The target is acyl carrier protein phosphodiesterase from Marinilabiliaceae.

Target sequence: MNFLAHIYLSGNPGPLMIGNFIADFVKGKQVERFAPEIQDGIRLHRKIDAFTDSHPVVKQSSVRFKPCYQRYSSVVVDVIYDHFLAKNWQQYSPVPLHTYVSQVHTYLLKNYFVLPNRVKGFLPFLIKSRRLENYQHMWGIQKSLSLMANHSSLPAESECGMKIMSEQYAALEKEFKFFFTELRQMVEKELAK

Starting minibinder sequence: MEELVKYHESLLEKHPKQHVINYLIASSESEEEFERILFRLYDNGWLTSDEYRGFFELGKETF

Predicted complex (target, then binder):
């Protein structure tokens, strides 16, 4: 799951960010139970995913992971791209990553009791581990892939995935930077409407 | 401390125990703070002995 990019693209911590953070845990008519700005964040998340899933550069990155992850390679790229966002954070935000993640945690806790039940369940672990900040480290990405394999259909191939990420590091970083520039432009146009 | 305990007691009146204890874990600045408040909630009658032990272990796993 690509948590860091979704919260970053929502601007400052607020209801839009809440919607973008929780979108994968909100199904069907459950969307209607949230405040209008949270619903906008859920819609933004889905537009980001649609843009990402159809992008030729993201497909180029995904092909690199086919030997390890087959049909789940695009899910892995979402996690790998959060690494490059976190590693290069100073190029995307004037707020230090540690401070930004703490601000996000504070805002999520402020709204804790309106979050979906599954989000309430994992949020203590996400906060105490500082998982979003640890995306800047290769070990943090490997840990995230391992956690996903334990709690989803993602194959338990984190060692294979990390080898590819290391061998293709410069190419993946170049692909991320190009893609993320276009994604930020798409989101900027979307929020201006 | 007394303000924090009373705050969480007020949450327990409105929300499921699991959600309130998860919130307490997430919002506590340290494991020691969590354990002190958790014991106070138990001692004040909000938790059974089994619930207290289970939530104490959840804190050990999370911090």

All structures and effects on binding described here come from computational prediction, and none has been measured in the laboratory.

The first mutant changes binder H to I at position 15 and H to Q at position 19. It ranks far lower than the starting design. In that design, H15 sits in a loop and rests against target F113, while H19, in helix 2, lies against target K120. With both replaced, the binder can no longer be placed on the target with confidence, so there are no reliable new contacts to compare. Each substitution removes a flat ring, which may fit these surfaces better than a branched or flexible side chain does, but the loss cannot be assigned to either one alone. The starting design remains the parent, meaning the best design so far and the one on which the next mutant is built.

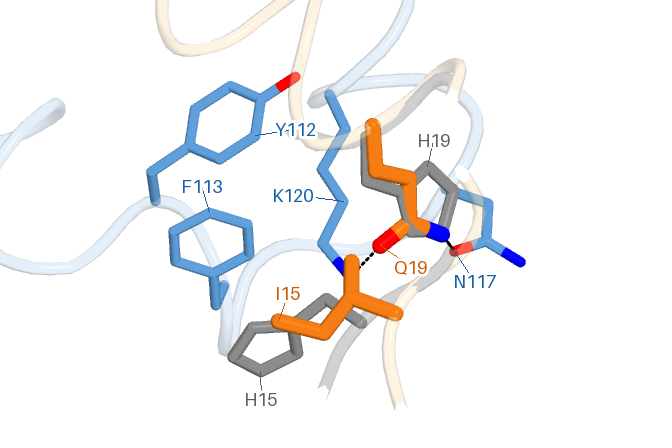
H to I at position 15 and H to Q at position 19, with the old side chains in gray, the new ones in orange and target Y112, F113, N117 and K120 in blue. Only one of the repeated predictions is pictured each time, with dashes for its possible hydrogen bonds; a bond that most other predictions lack is treated as absent in the text.

Substituting T to I at position 62, in helix 4 of the binder, gives a better predicted binder. Threonine and isoleucine both contact target P124, F125 and K128, and the neighboring binder residue E61 now touches F125 as well. Isoleucine keeps the branched shape of threonine but is larger and has no hydroxyl. That probably suits a patch formed by a proline ring, a phenyl ring and the hydrocarbon stem of a lysine. This mutant becomes the parent.

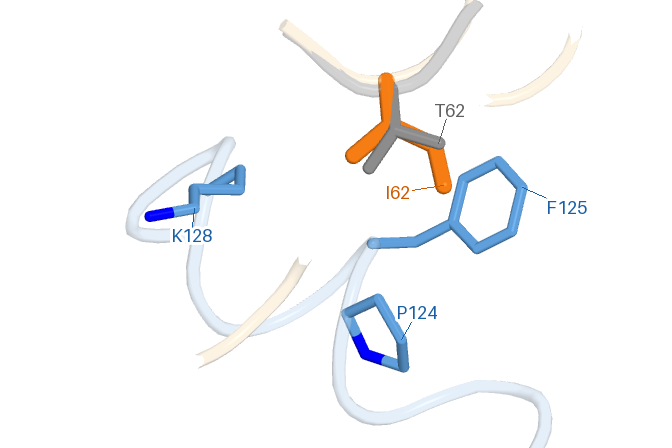
T to I at position 62, shown with target P124, F125 and K128.

With I to Y at position 25, in helix 2, the binder is predicted to bind more weakly than the parent. Tyrosine meets target P124 just as isoleucine does and finds no additional partner, while the contact between binder E61 and target F125 disappears. The larger ring may disturb the nearby packing without adding anything useful of its own. I25 stays.

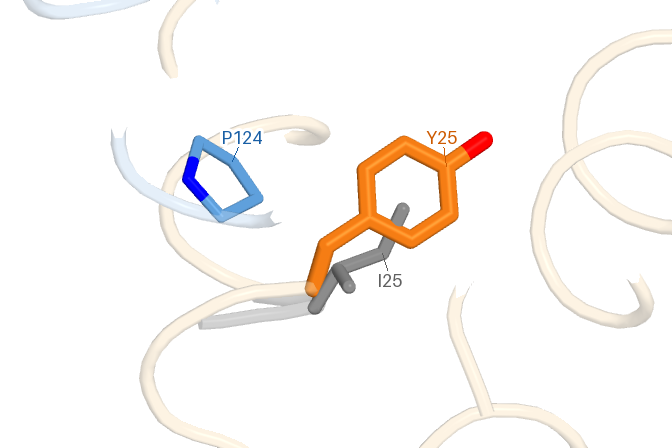
I to Y at position 25, next to target P124.

The next mutant carries E to K at position 57, in helix 4, and ranks about level with the parent. Neither side chain makes a lasting contact with the target, which is probably why even a reversal of charge matters so little here. The substitution is not carried forward.

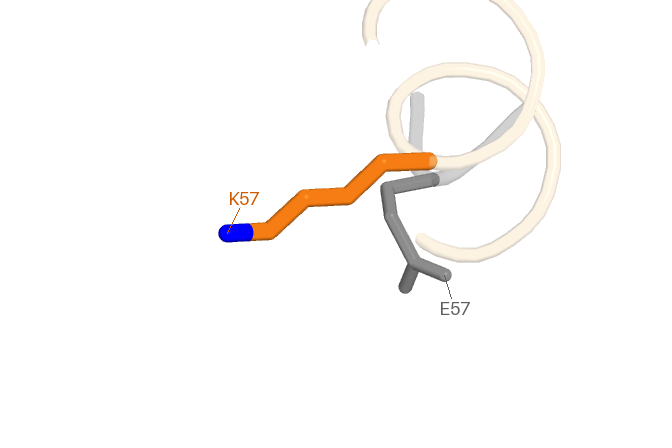
E to K at position 57, with no target residue near enough to be drawn.

Changing H to R at position 19 makes a much poorer predicted binder. The histidine lies against target K120. Arginine keeps that contact, reaches target F113 and forms a hydrogen bond to target N117, but it also brings its positive charge close to that of K120. Elsewhere, binder E61 loses touch with target F125. Repulsion from the lysine is a likely cause of the drop, since a mostly neutral histidine can sit there without that cost. Added contacts, even a hydrogen bond, need not make up for a badly placed charge. The parent keeps H19.

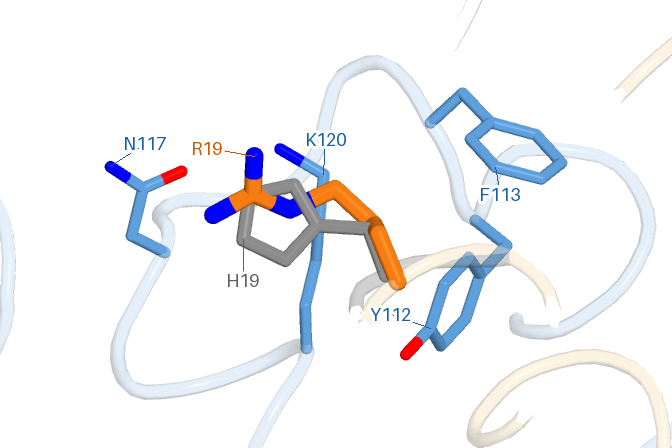
H to R at position 19, among target Y112, F113, N117 and K120.

Another mutant pairs H to Q at position 19 with V to E at position 20, both in helix 2. It ranks far below the parent. Before the change, H19 contacts target K120 and V20 just grazes target F113; afterward, the prediction settles on no dependable arrangement of the complex. Glutamate puts a charge beside an aromatic surface, where it could be costly to shield from water, and glutamine may fit against K120 less well than the histidine ring. This mutant shares Q19 with the first one, which casts suspicion on that substitution, but neither tests it alone. Both substitutions are dropped.

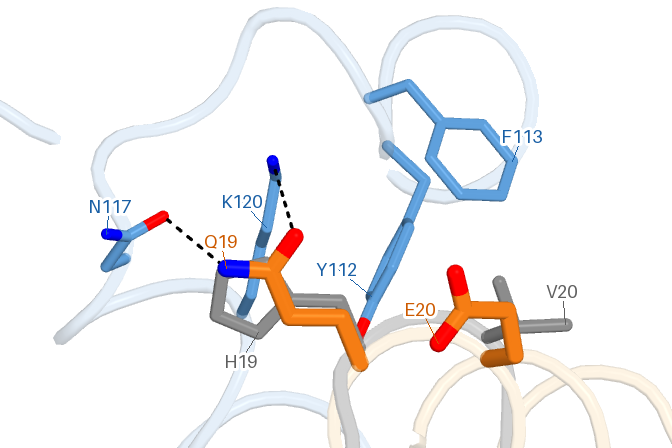
H to Q at position 19 and V to E at position 20, shown with target Y112, F113, N117 and K120.

Combining W to R at position 46, in a loop, with E to Q at position 61, in helix 4, yields a mutant that is predicted to bind more tightly. Position 46 has no consistent contact with the target as either tryptophan or arginine. At position 61, glutamate touches target F125, whereas glutamine has no stable partner in this model. The contacts therefore do not explain the gain, and neither substitution can be credited separately. Both go into the new parent.

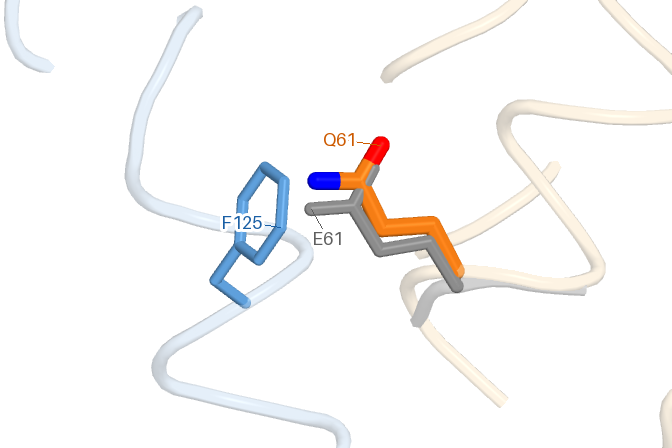
E to Q at position 61, shown with target F125.

Predicted binding is essentially unchanged by R to E at position 36, in helix 3. Neither the arginine nor the glutamate engages the target in any sustained way. As at position 57, a charge reversal outside the contact surface appears to be tolerated without being useful. The parent retains R36.

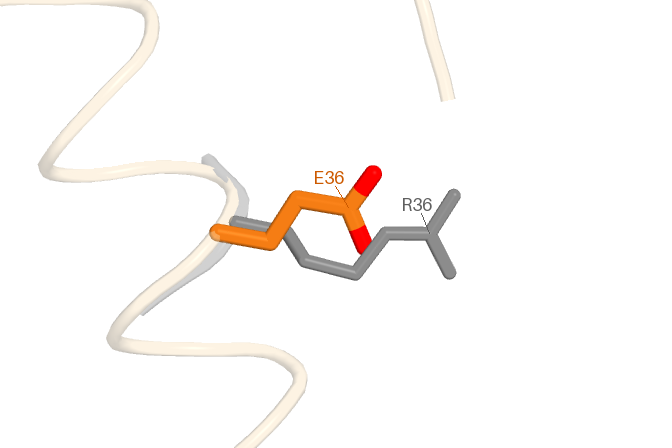
R to E at position 36, where no target residue lies close enough to appear.

The mutant with Y to G at position 23, in helix 2, ranks far lower than the parent. The tyrosine spreads across target L109, Y112 and F113, a cluster of aliphatic and aromatic side chains well suited to a large ring. Without it, the position of the binder on the target becomes uncertain. Glycine leaves no side chain to cover that cluster and also tends to destabilize helices, so lost packing and a looser helix could both contribute. Y23 is kept.

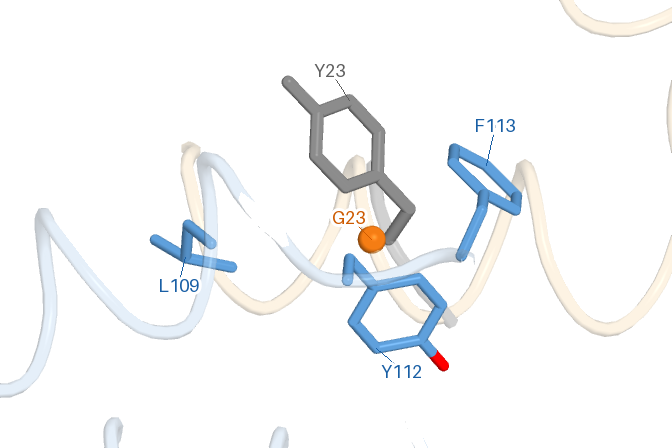
Y to G at position 23, facing target L109, Y112 and F113.

Substituting S to F at position 27, in helix 2, produces a poorer predicted binder. Serine only brushes target L109, and phenylalanine does no more despite its size, although the adjacent binder residue A26 gains a contact with L109. These contacts offer no clear reason for the decline. One possibility is that the ring adds hydrophobic bulk at the rim of the interface with nowhere to bury it. The parent keeps its serine.

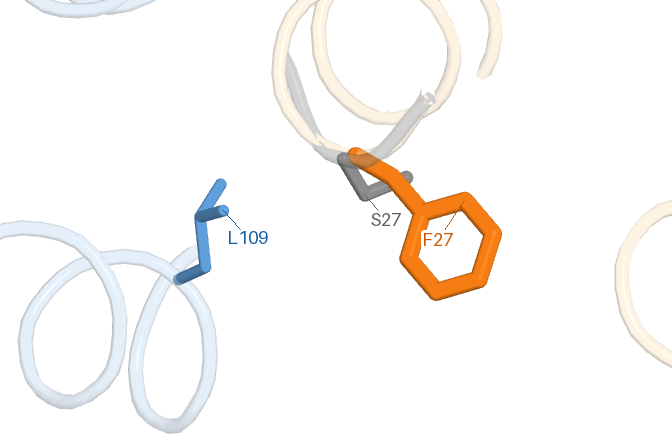
S to F at position 27, near target L109.

With A to Q at position 26, also in helix 2, the mutant is predicted to bind much more weakly. The alanine sits against target P124, and its backbone forms a hydrogen bond with target K128. Glutamine reaches further, touching target L109, Y112 and L123 as well as P124, and binder N22 gains a hydrogen bond to Y112. However, the backbone hydrogen bond from position 26 to K128 is no longer seen, and binder I25 comes away from P124. The likely reading is that a long polar side chain wedges into a tight, largely hydrophobic space and shifts the helix. A26 stays in the parent.

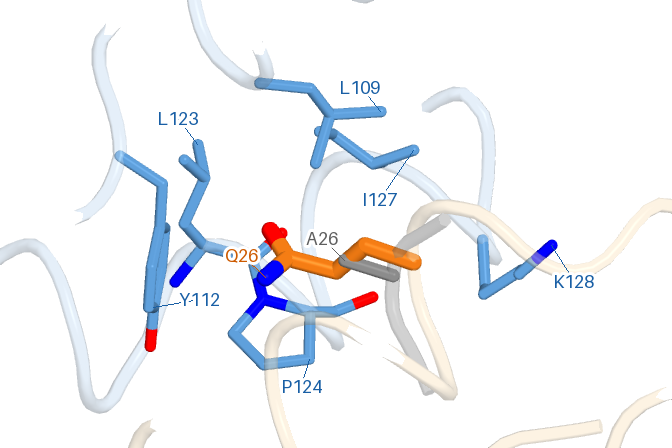
A to Q at position 26, shown with target L109, Y112, L123, P124, I127 and K128.

The next mutant combines H to F at position 15 with I to L at position 62, and it ranks lower. In the loop, phenylalanine preserves the contact that histidine makes with target F113. In helix 4, leucine holds on to target F125 but loses P124 and K128, both of which isoleucine reaches. Leucine and isoleucine have the same atoms, so this suggests that branching near the backbone, which threonine also has, helps position 62 span the patch. The visible loss is at that position, but F15 may contribute to the result too. Neither substitution is retained.

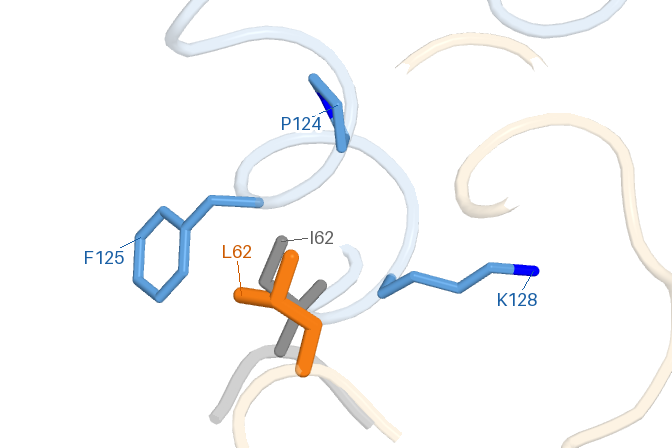
I to L at position 62, beside target P124, F125 and K128.

Changing Y to E at position 23 gives a far poorer predicted binder than the parent. Glutamate still contacts target Y112 and F113 but does not reach L109 as tyrosine does. It covers less of the hydrophobic cluster and brings a carboxylate to a surface with no charge to pair with it, and both effects probably count against it. The parent is unchanged.

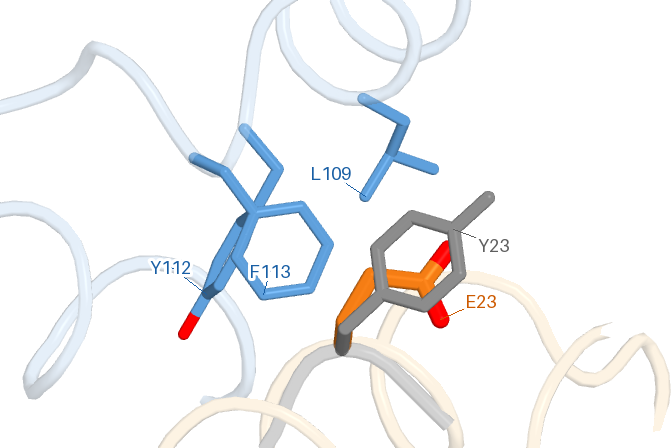
Y to E at position 23, shown with target L109, Y112 and F113.

A mutant with Y to V at position 23 ranks lower than the parent, though the drop is smaller than with glycine or glutamate. Like glutamate, valine touches target Y112 and F113 and misses L109. Nearby, binder H19 and N22 come into contact with Y112, and N22 also forms a hydrogen bond to it, but these additions do not restore the ranking. Taken together, the substitutions at this position suggest that a small hydrophobic side chain does part of the job, while a large ring is needed to reach across the cluster. Tyrosine remains in place.

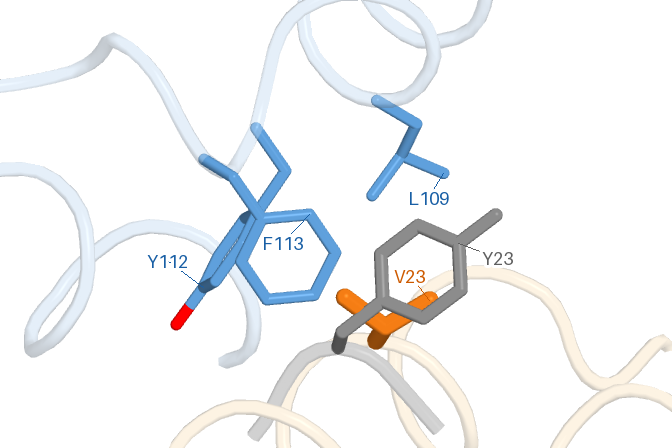
Y to V at position 23, against target L109, Y112 and F113.

With F to K at position 39, in helix 3, the binder is predicted to bind more tightly than the parent. Neither residue has a persistent contact with the target, so direct interactions do not account for the improvement. Lysine might suit the local surroundings in the binder better, or influence how its helices sit together, but this is conjecture. The substitution is carried forward.

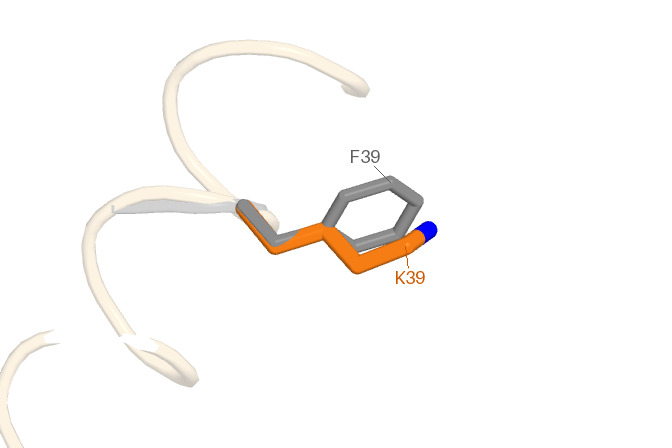
F to K at position 39, with no target residue close enough to be shown.

That mutant is the best design overall. It ranks far higher than the starting design, and its interface is predicted with confidence. It carries F to K at position 39, W to R at position 46, E to Q at position 61 and T to I at position 62.

Final minibinder sequence: MEELVKYHESLLEKHPKQHVINYLIASSESEEEFERILKRLYDNGRLTSDEYRGFFELGKQIF

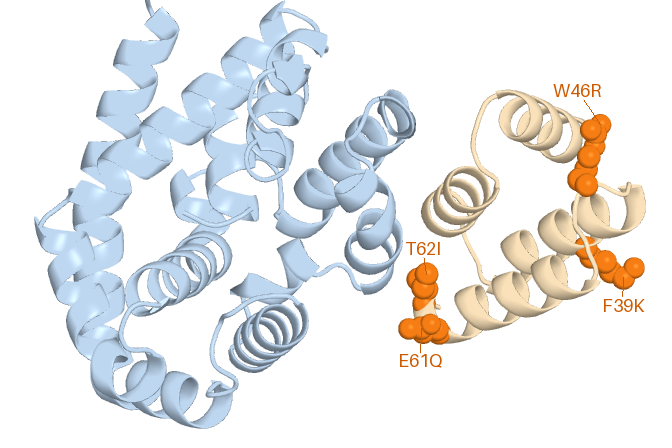
The whole final complex, with the target in pale blue, the binder in pale orange and the side chains that differ from the starting design as orange spheres.

Against this target, the predictions favor a binder that covers two largely hydrophobic patches with closely fitting side chains. On the patch formed by target L109, Y112 and F113, binder position 23 does best with the large aromatic ring of tyrosine, while binder L11, H15 and V20 gather around F113. Next to it, position 19 faces target K120 and favors a mostly neutral histidine over a positively charged arginine.

On the patch formed by target P124, F125 and K128, the predictions favor isoleucine at binder positions 25 and 62 and a small alanine at position 26. Binder N22 also rests on P124, Q61 touches F125 in the final model, and F63 lies against K128, which forms hydrogen bonds with the backbone of binder A26 and S28. K39 and the pairing of R46 with Q61 are favored as well, for reasons the contacts do not reveal, while charge reversals at positions 36 and 57 make little difference.

The predictions argue against shrinking or charging binder position 23, placing a positive charge beside target K120, and adding bulk at binder positions 25, 26 or 27. They also give reason for caution with Q19, E20, L62 and replacements of H15, although these appear only in double mutants. A side chain that touches more of the target can still be predicted to weaken binding, so its size, shape and charge need to match the site.